The target is an Rrf2 family transcriptional regulator from Corynebacterium: MHVTRFSDLGLRIIMTCGAGRDARHTVKSLSEDIAAPATHVAKVVARLGELGLVSNTRGRGGGVSLSDKAYSWRLGDVLRELEGQGPLVDCFDPPCPFAAANCLLERKLAAAQEAFFAALDDTTIGELVTSAPAPAQGFLGMPRIVG

The starting binder is an antibody Fv, numbered sequentially along each chain: VH: QVQLQESGPGLVAPSQSLSITCTVSGFSLKSFRVNWVRQPPGKGLEWLGMILITGDASYNSALKSRLSISKDNSKSQVFLKMNSLHTDDTARYYCARTQSPTMAYWGQGTTVTVSS VL: DIVLTQSPASLSASVGETVTITCRASGNIKGRVAWYQQKQGKSPQLLVYYADILEDGVPSRFSGSGSGTQYSLKINSLQPDDFGSYYCQHFDYIYTFGGGTKLEIK

In silico complex, binder last:
Amino acid sequence: MHVTRFSDLGLRIIMTCGAGRDARHTVKSLSEDIAAPATHVAKVVARLGELGLVSNTRGRGGGVSLSDKAYSWRLGDVLRELEGQGPLVDCFDPPCPFAAANCLLERKLAAAQEAFFAALDDTTIGELVTSAPAPAQGFLGMPRIVG
Amino acid sequence: QVQLQESGPGLVAPSQSLSITCTVSGFSLKSFRVNWVRQPPGKGLEWLGMILITGDASYNSALKSRLSISKDNSKSQVFLKMNSLHTDDTARYYCARTQSPTMAYWGQGTTVTVSS
Amino acid sequence: DIVLTQSPASLSASVGETVTITCRASGNIKGRVAWYQQKQGKSPQLLVYYADILEDGVPSRFSGSGSGTQYSLKINSLQPDDFGSYYCQHFDYIYTFGGGTKLEIK
């Protein structure tokens, strides 16, 4: 199981903003620091803003920063929001004859999906960013790994 | 500003189906989950289920066989359907947006009476 | 599925008193608890999430606490506007409400 590239980028943005609280972060600087396309960074920053995890202020002297509320969020809940929380299997396409209530397979897979996120629920974003090392610089002259 | 408003039939006969629409504004259904919660007269809150941003739904296990939750992103509407109504299904029905991790934005609710 | 038991089911108190409402879970819910206030005829309003974090705009006389299976909402120095019903909620993949506590003026 892998987190999506969207979610991976979201977590990297959160860590970069949290680790460098004194630095001014912009979509451009985040794109450079994380080695990801600015268009992808912008989309993820917009989503993090919708969730109230970052503030994105336009104009001279503005930028991207973690919100005060972000520090109290559990890492598992951040990932649940970024992943969208759809089921691991589609019991309705093609239609499953066991789509009635209490399908054991559906329940077991839903429980496994929740266990993945729950393993991250004892860590707050505040704990994560205060323990983070400084972000690695982008790879000059090397291929980027993009999603 | 975030707003949610429920619209339902008011009065429905037993054994028929209930359909309630939650119309939202100030946010996109592509970005936020919406829950259905009901409250029988003089009783507590009961979570019915939610519609995920993916269009999939999760349900209260005790009611799952009678419930269907769906949405239309372009109309900013979430739909609740409940089949095989009983008088015990008389309640005020709310929709509420998740402001993760919980429900911070609620509609005013709509009362549905199941009576012959 | 997790079952939440609130106590007391109803409570009478005077303005200025301090009250505590409890919520017991059938299993360890790891602080994934919210509290809601519902005034008569109104929609529920979020007060507390993650067991002890106040929602923006909620007065500091409200506080949440607890761990494991036992959680509490404390209201210091009751105001006239605090009377109504209170619900605990467990949140994870599915959501469960407690049975509620009705707080009435003495």

The site is largely helical and rich in charge. The heavy chain faces target Arg47, Glu50, Glu81, Gly84 and Gln85, while the light chain covers Lys69, Ser72 to Arg74, Asp77, Glu114 and Asp121. Every structure and binding outcome here comes from a model, not a measurement. Each mutant is built on and compared with the current lead, initially the starting binder.

## Heavy-chain 53

Problem: What does heavy-chain I53Y do in CDR-H2?

Solution: Predicted binding stays about level, and the lead stands. Like isoleucine, tyrosine rests against target Gly84. It adds a hydrogen bond to Glu81, without a clear benefit.

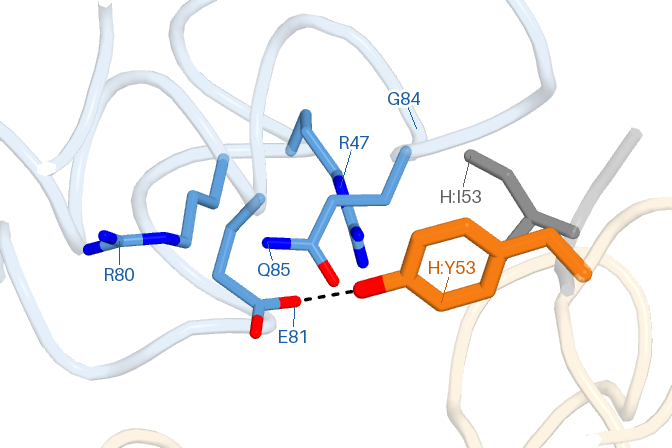
Heavy-chain I53Y near target Glu81 and Gly84, with the old side chain gray, the new one orange and target residues blue. Dashes in these pictures mark polar contacts in a single prediction; only those that persist from model to model count as bonds in the text.

## Heavy-chain 32, light-chain 56

Problem: How does heavy-chain F32M + light-chain D56Q fare?

Solution: Computed binding goes down sharply, and the mutant is dropped. In the lead, Phe32 of CDR-H1 lies against target Glu50, and Asp56 of CDR-L2 grazes Lys69. The mutant cannot be placed reliably. Losing either the ring or the negative charge could be responsible.

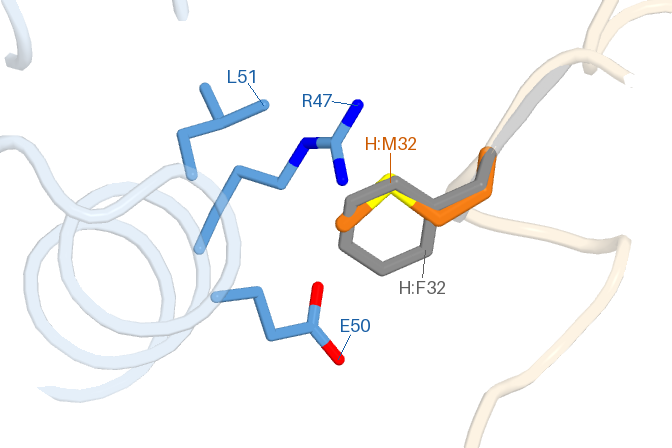
Heavy-chain F32M, overlaid on the earlier pose, near target Arg47, Glu50 and Leu51.

## Heavy-chain 99

Problem: Does shortening a CDR-H3 side chain with heavy-chain Q99N matter?

Solution: Expected affinity is essentially unchanged, so the lead stays. Glutamine brushes target Leu51, whereas asparagine brushes Lys69. Light-chain Glu55 loses its salt bridge to Lys69 at little apparent cost.

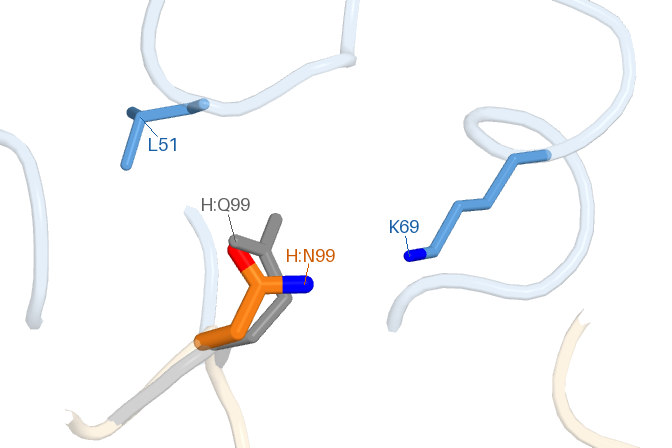
Heavy-chain Q99N with target Leu51 and Lys69.

## Light-chain 32

Problem: What follows from light-chain R32N in CDR-L1?

Solution: This is a far poorer predicted binder and is discarded. Arg32 forms salt bridges with target Asp77 and Asp121, despite the like charge of nearby Arg80. With short, neutral asparagine, no dependable pose emerges, suggesting that those bridges anchor the light chain.

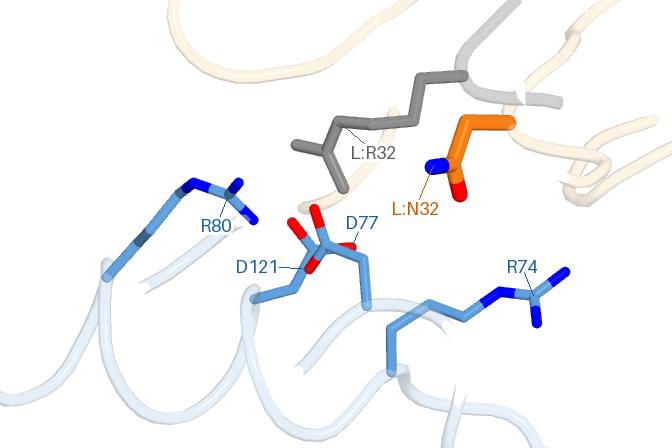
Light-chain R32N among target Arg74, Asp77, Arg80 and Asp121.

## Heavy-chain 52 and 101

Problem: Does heavy-chain L52M + P101N help or hurt?

Solution: The pair is expected to hurt and is not kept. Methionine preserves leucine's contact with target Gln85. In CDR-H3, proline skims Asp77, and asparagine skims both Asp77 and Arg80.

Heavy-chain Ser100 gains contacts with Asp77 and Glu81, and light-chain Tyr93 with Ala111. However, Ser100 and light-chain Tyr50 both leave target Trp73, and light-chain Arg32 loses its bridge to Asp77. These losses may outweigh the gains.

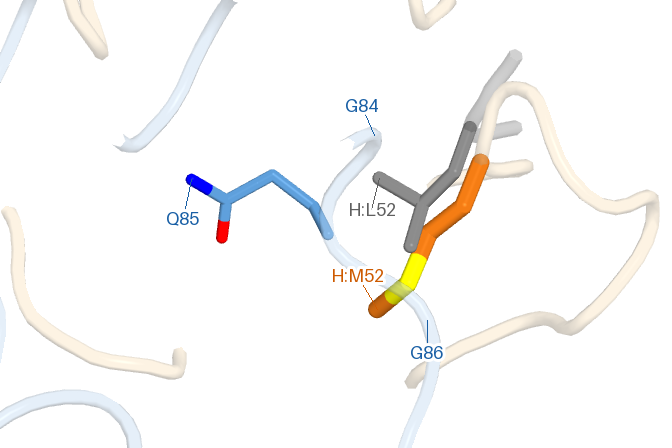
Heavy-chain L52M beside target Gly84, Gln85 and Gly86.

## Light-chain 32 and 93

Problem: What about the aromatic swaps light-chain R32Y + Y93W?

Solution: They are expected to reduce affinity severely and are rejected. The model finds no convincing complex. Tyrosine cannot reproduce Arg32's salt bridges, which fits the R32N result. Tryptophan's own effect, where Tyr93 of CDR-L3 meets target Glu114, remains unknown.

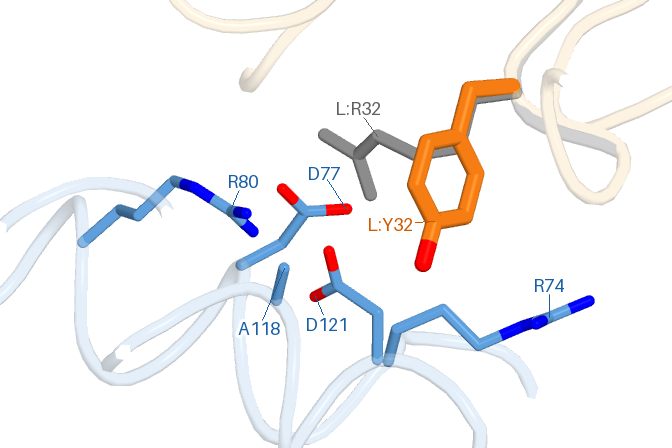
Light-chain R32Y, overlaid on the earlier pose, near target Asp77, Arg80 and Asp121.

## Heavy-chain 53, light-chain 93

Problem: What happens with heavy-chain I53Y + light-chain Y93T?

Solution: The mutant is expected to be a stronger binder and becomes the current lead. Both positions keep their partners, target Gly84 and Glu114 respectively, and light-chain Tyr50 gains contact with Ser72. Since I53Y alone made little difference, the gain may come from the smaller threonine or from the combination.

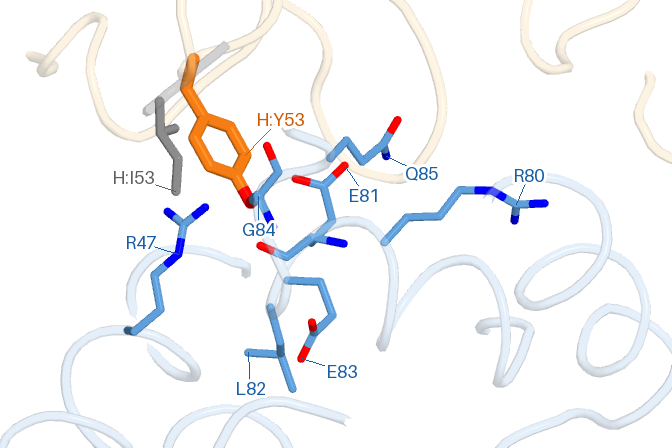
Heavy-chain I53Y near target Arg47, Glu81, Gly84 and Gln85.

## Heavy-chain 98, light-chain 53

Problem: Where does heavy-chain T98L + light-chain I53S take us?

Solution: Computed binding goes up, and both swaps carry forward. Thr98 in CDR-H3 has no lasting target contact, while leucine just reaches Glu81. In CDR-L2, serine touches target Ser72 more lightly than isoleucine does. These faint contacts do not explain the gain, and neither swap is tested alone.

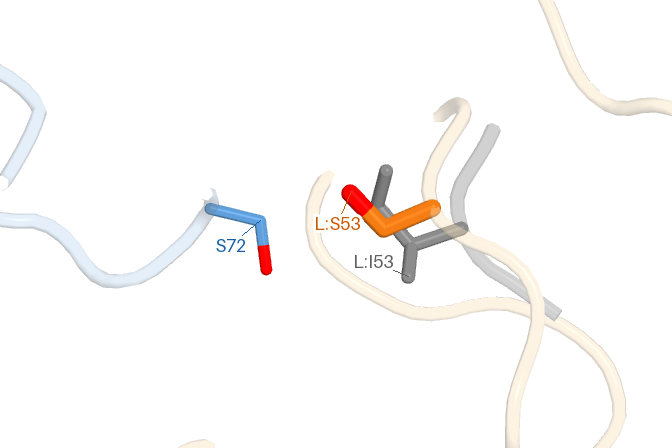
Light-chain I53S beside target Ser72.

## Heavy-chain 101

Problem: What does heavy-chain P101N do by itself?

Solution: It is expected to be a much weaker binder, with no trustworthy pose, so proline stays. Pro101 only grazes target Asp77, but its ring restricts the backbone and may hold CDR-H3 in shape. That would also fit the decline with L52M + P101N.

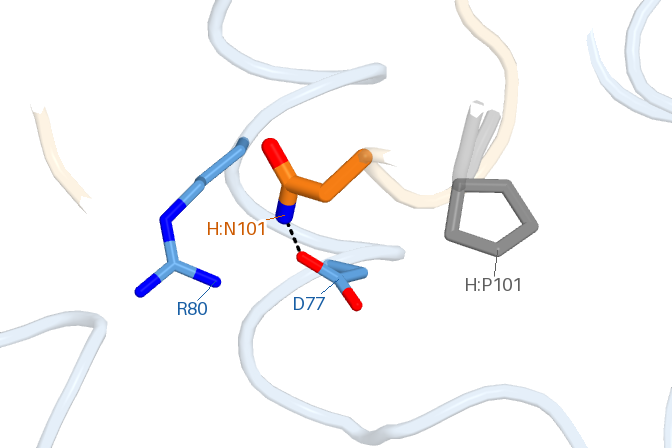
Heavy-chain P101N near target Asp77 and Arg80.

## Heavy-chain 98 and 101

Problem: How does CDR-H3 respond to heavy-chain L98Y + P101E?

Solution: Predicted binding falls steeply, and the pair is set aside. The lead's Leu98 and Pro101 lightly touch target Glu81 and Asp77, while the mutant's placement is uncertain. Glutamate removes proline's constraint and could bring negative charge near Asp77, though the bulkier tyrosine may share the blame.

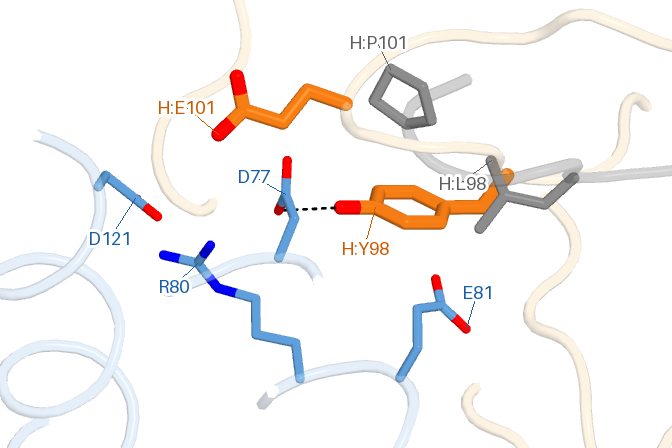
Heavy-chain L98Y + P101E near target Asp77, Arg80, Glu81 and Asp121.

## Heavy-chain 100

Problem: What comes of removing a CDR-H3 side chain with heavy-chain S100G?

Solution: The swap is expected to enhance affinity and joins the lead. Serine sits against target Trp73 and Glu81, hydrogen bonding to the latter, whereas glycine only brushes them. Heavy-chain Tyr53 also loses a hydrogen bond to Arg47.

In exchange, heavy-chain Pro101 settles against Asp77, light-chain Ser53 hydrogen bonds to Ser72, and light-chain Asp56 contacts Lys69 more fully. Glycine's small size or backbone freedom may let its neighbors fit better.

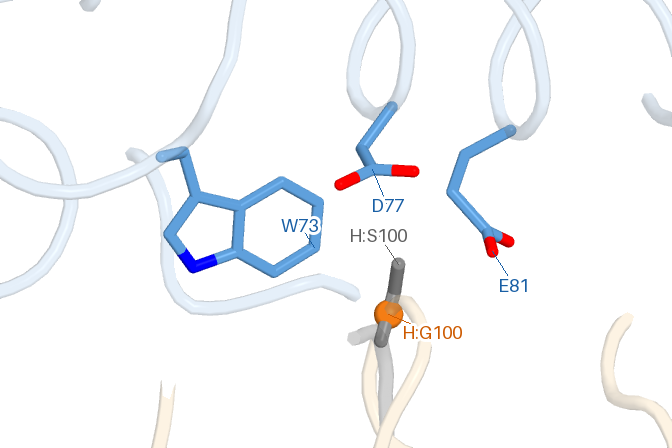
Heavy-chain S100G with target Trp73, Asp77 and Glu81.

## Heavy-chain 32

Problem: What is the effect of a positive charge from heavy-chain F32K?

Solution: Computed binding drops heavily, and phenylalanine is retained. Lysine might seem a natural partner for target Glu50, yet no credible pose results. Phenylalanine's flat ring probably supplies packing or loop support that a flexible chain cannot, consistent with the mutant containing F32M.

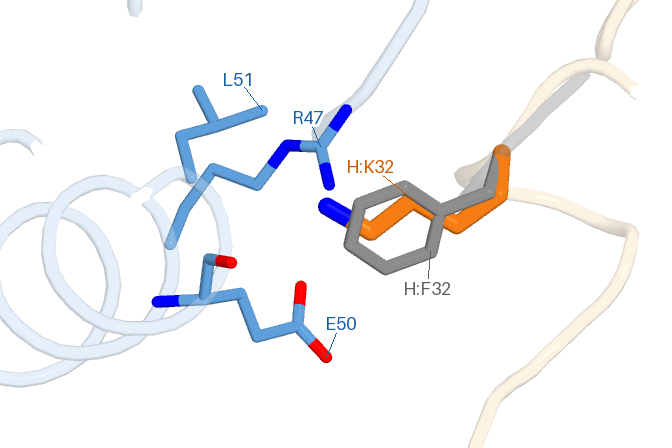
Heavy-chain F32K, overlaid on the earlier pose, near target Arg47, Glu50 and Leu51.

## Heavy-chain 33, light-chain 56

Problem: How does heavy-chain R33Y + light-chain D56S compare?

Solution: It is a much poorer predicted binder and goes no further. In the lead, Arg33 of CDR-H1 forms a salt bridge with target Glu81, and Asp56 lies against Lys69. The mutant has no reliable pose. Both swaps remove a complementary charge, so either could matter.

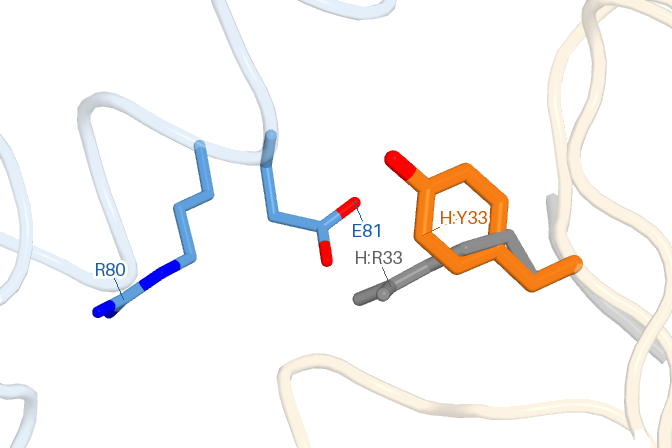
Heavy-chain R33Y, overlaid on the earlier pose, near target Arg80 and Glu81.

## Heavy-chain 99, light-chain 50

Problem: What results from heavy-chain Q99N + light-chain Y50W?

Solution: The pair is expected to reduce affinity, and the lead holds. Gln99 now hydrogen bonds to the backbone of target Glu50 and Leu51, while asparagine makes only glancing contacts. Tryptophan keeps Tyr50's hydrogen bond to Asp77 and reaches Asp121, but gives up Ser72, Trp73 and the hydrogen bond to Arg74's backbone.

The pose shifts. New contacts form at target Glu50, Leu51 and Ser72, but light-chain Arg32 loses its bridge to Asp77 and light-chain Ser53 its bond to Ser72. Q99N was neutral in the starting binder, but glutamine does more in this lead, so neither swap can be cleared.

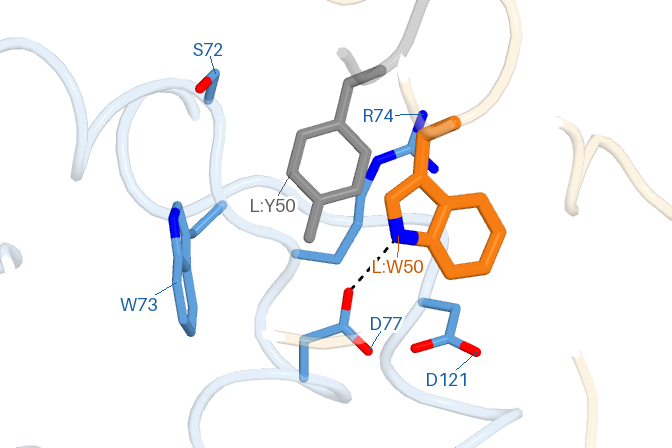
Light-chain Y50W among target Ser72, Trp73, Arg74, Asp77 and Asp121.

## The final design

The best design carries heavy-chain I53Y + T98L + S100G and light-chain I53S + Y93T. It is a far better predicted binder than the start, with a confidently modeled interface.

Final sequence: VH: QVQLQESGPGLVAPSQSLSITCTVSGFSLKSFRVNWVRQPPGKGLEWLGMILYTGDASYNSALKSRLSISKDNSKSQVFLKMNSLHTDDTARYYCARLQGPTMAYWGQGTTVTVSS VL: DIVLTQSPASLSASVGETVTITCRASGNIKGRVAWYQQKQGKSPQLLVYYADSLEDGVPSRFSGSGSGTQYSLKINSLQPDDFGSYYCQHFDTIYTFGGGTKLEIK

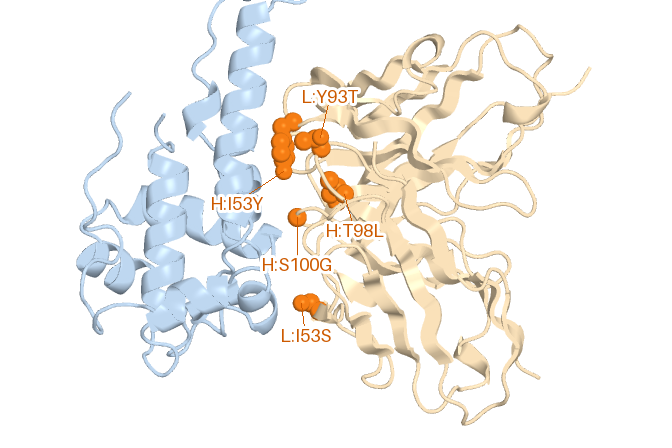
The whole final complex, with the target pale blue, the binder pale orange and changed side chains as orange spheres.

## What this target wants

The predictions favor arginine facing the target's acids, most clearly light-chain Arg32 at Asp77 and Asp121. Heavy-chain Arg33 at Glu81 also looks worth keeping, as do light-chain Glu55 and Asp56 at Lys69, though none is tested alone.

Aromatic rings provide much of the modeled packing: heavy-chain Phe32 at target Glu50, and light-chain Tyr50 along Ser72 to Arg74, with a hydrogen bond to Asp77. In CDR-H3, the predictions favor small Gly100 beside rigid Pro101, with Gln99 reaching the target backbone. Heavy-chain Tyr53 and Leu98 and the small, polar light-chain Ser53 and Thr93 are favored in the pairs tried.

The predictions argue against neutralizing light-chain Arg32, trading heavy-chain Phe32 for a flexible side chain, or replacing heavy-chain Pro101. An added hydrogen bond or a nearby opposite charge does not by itself ensure better computed binding.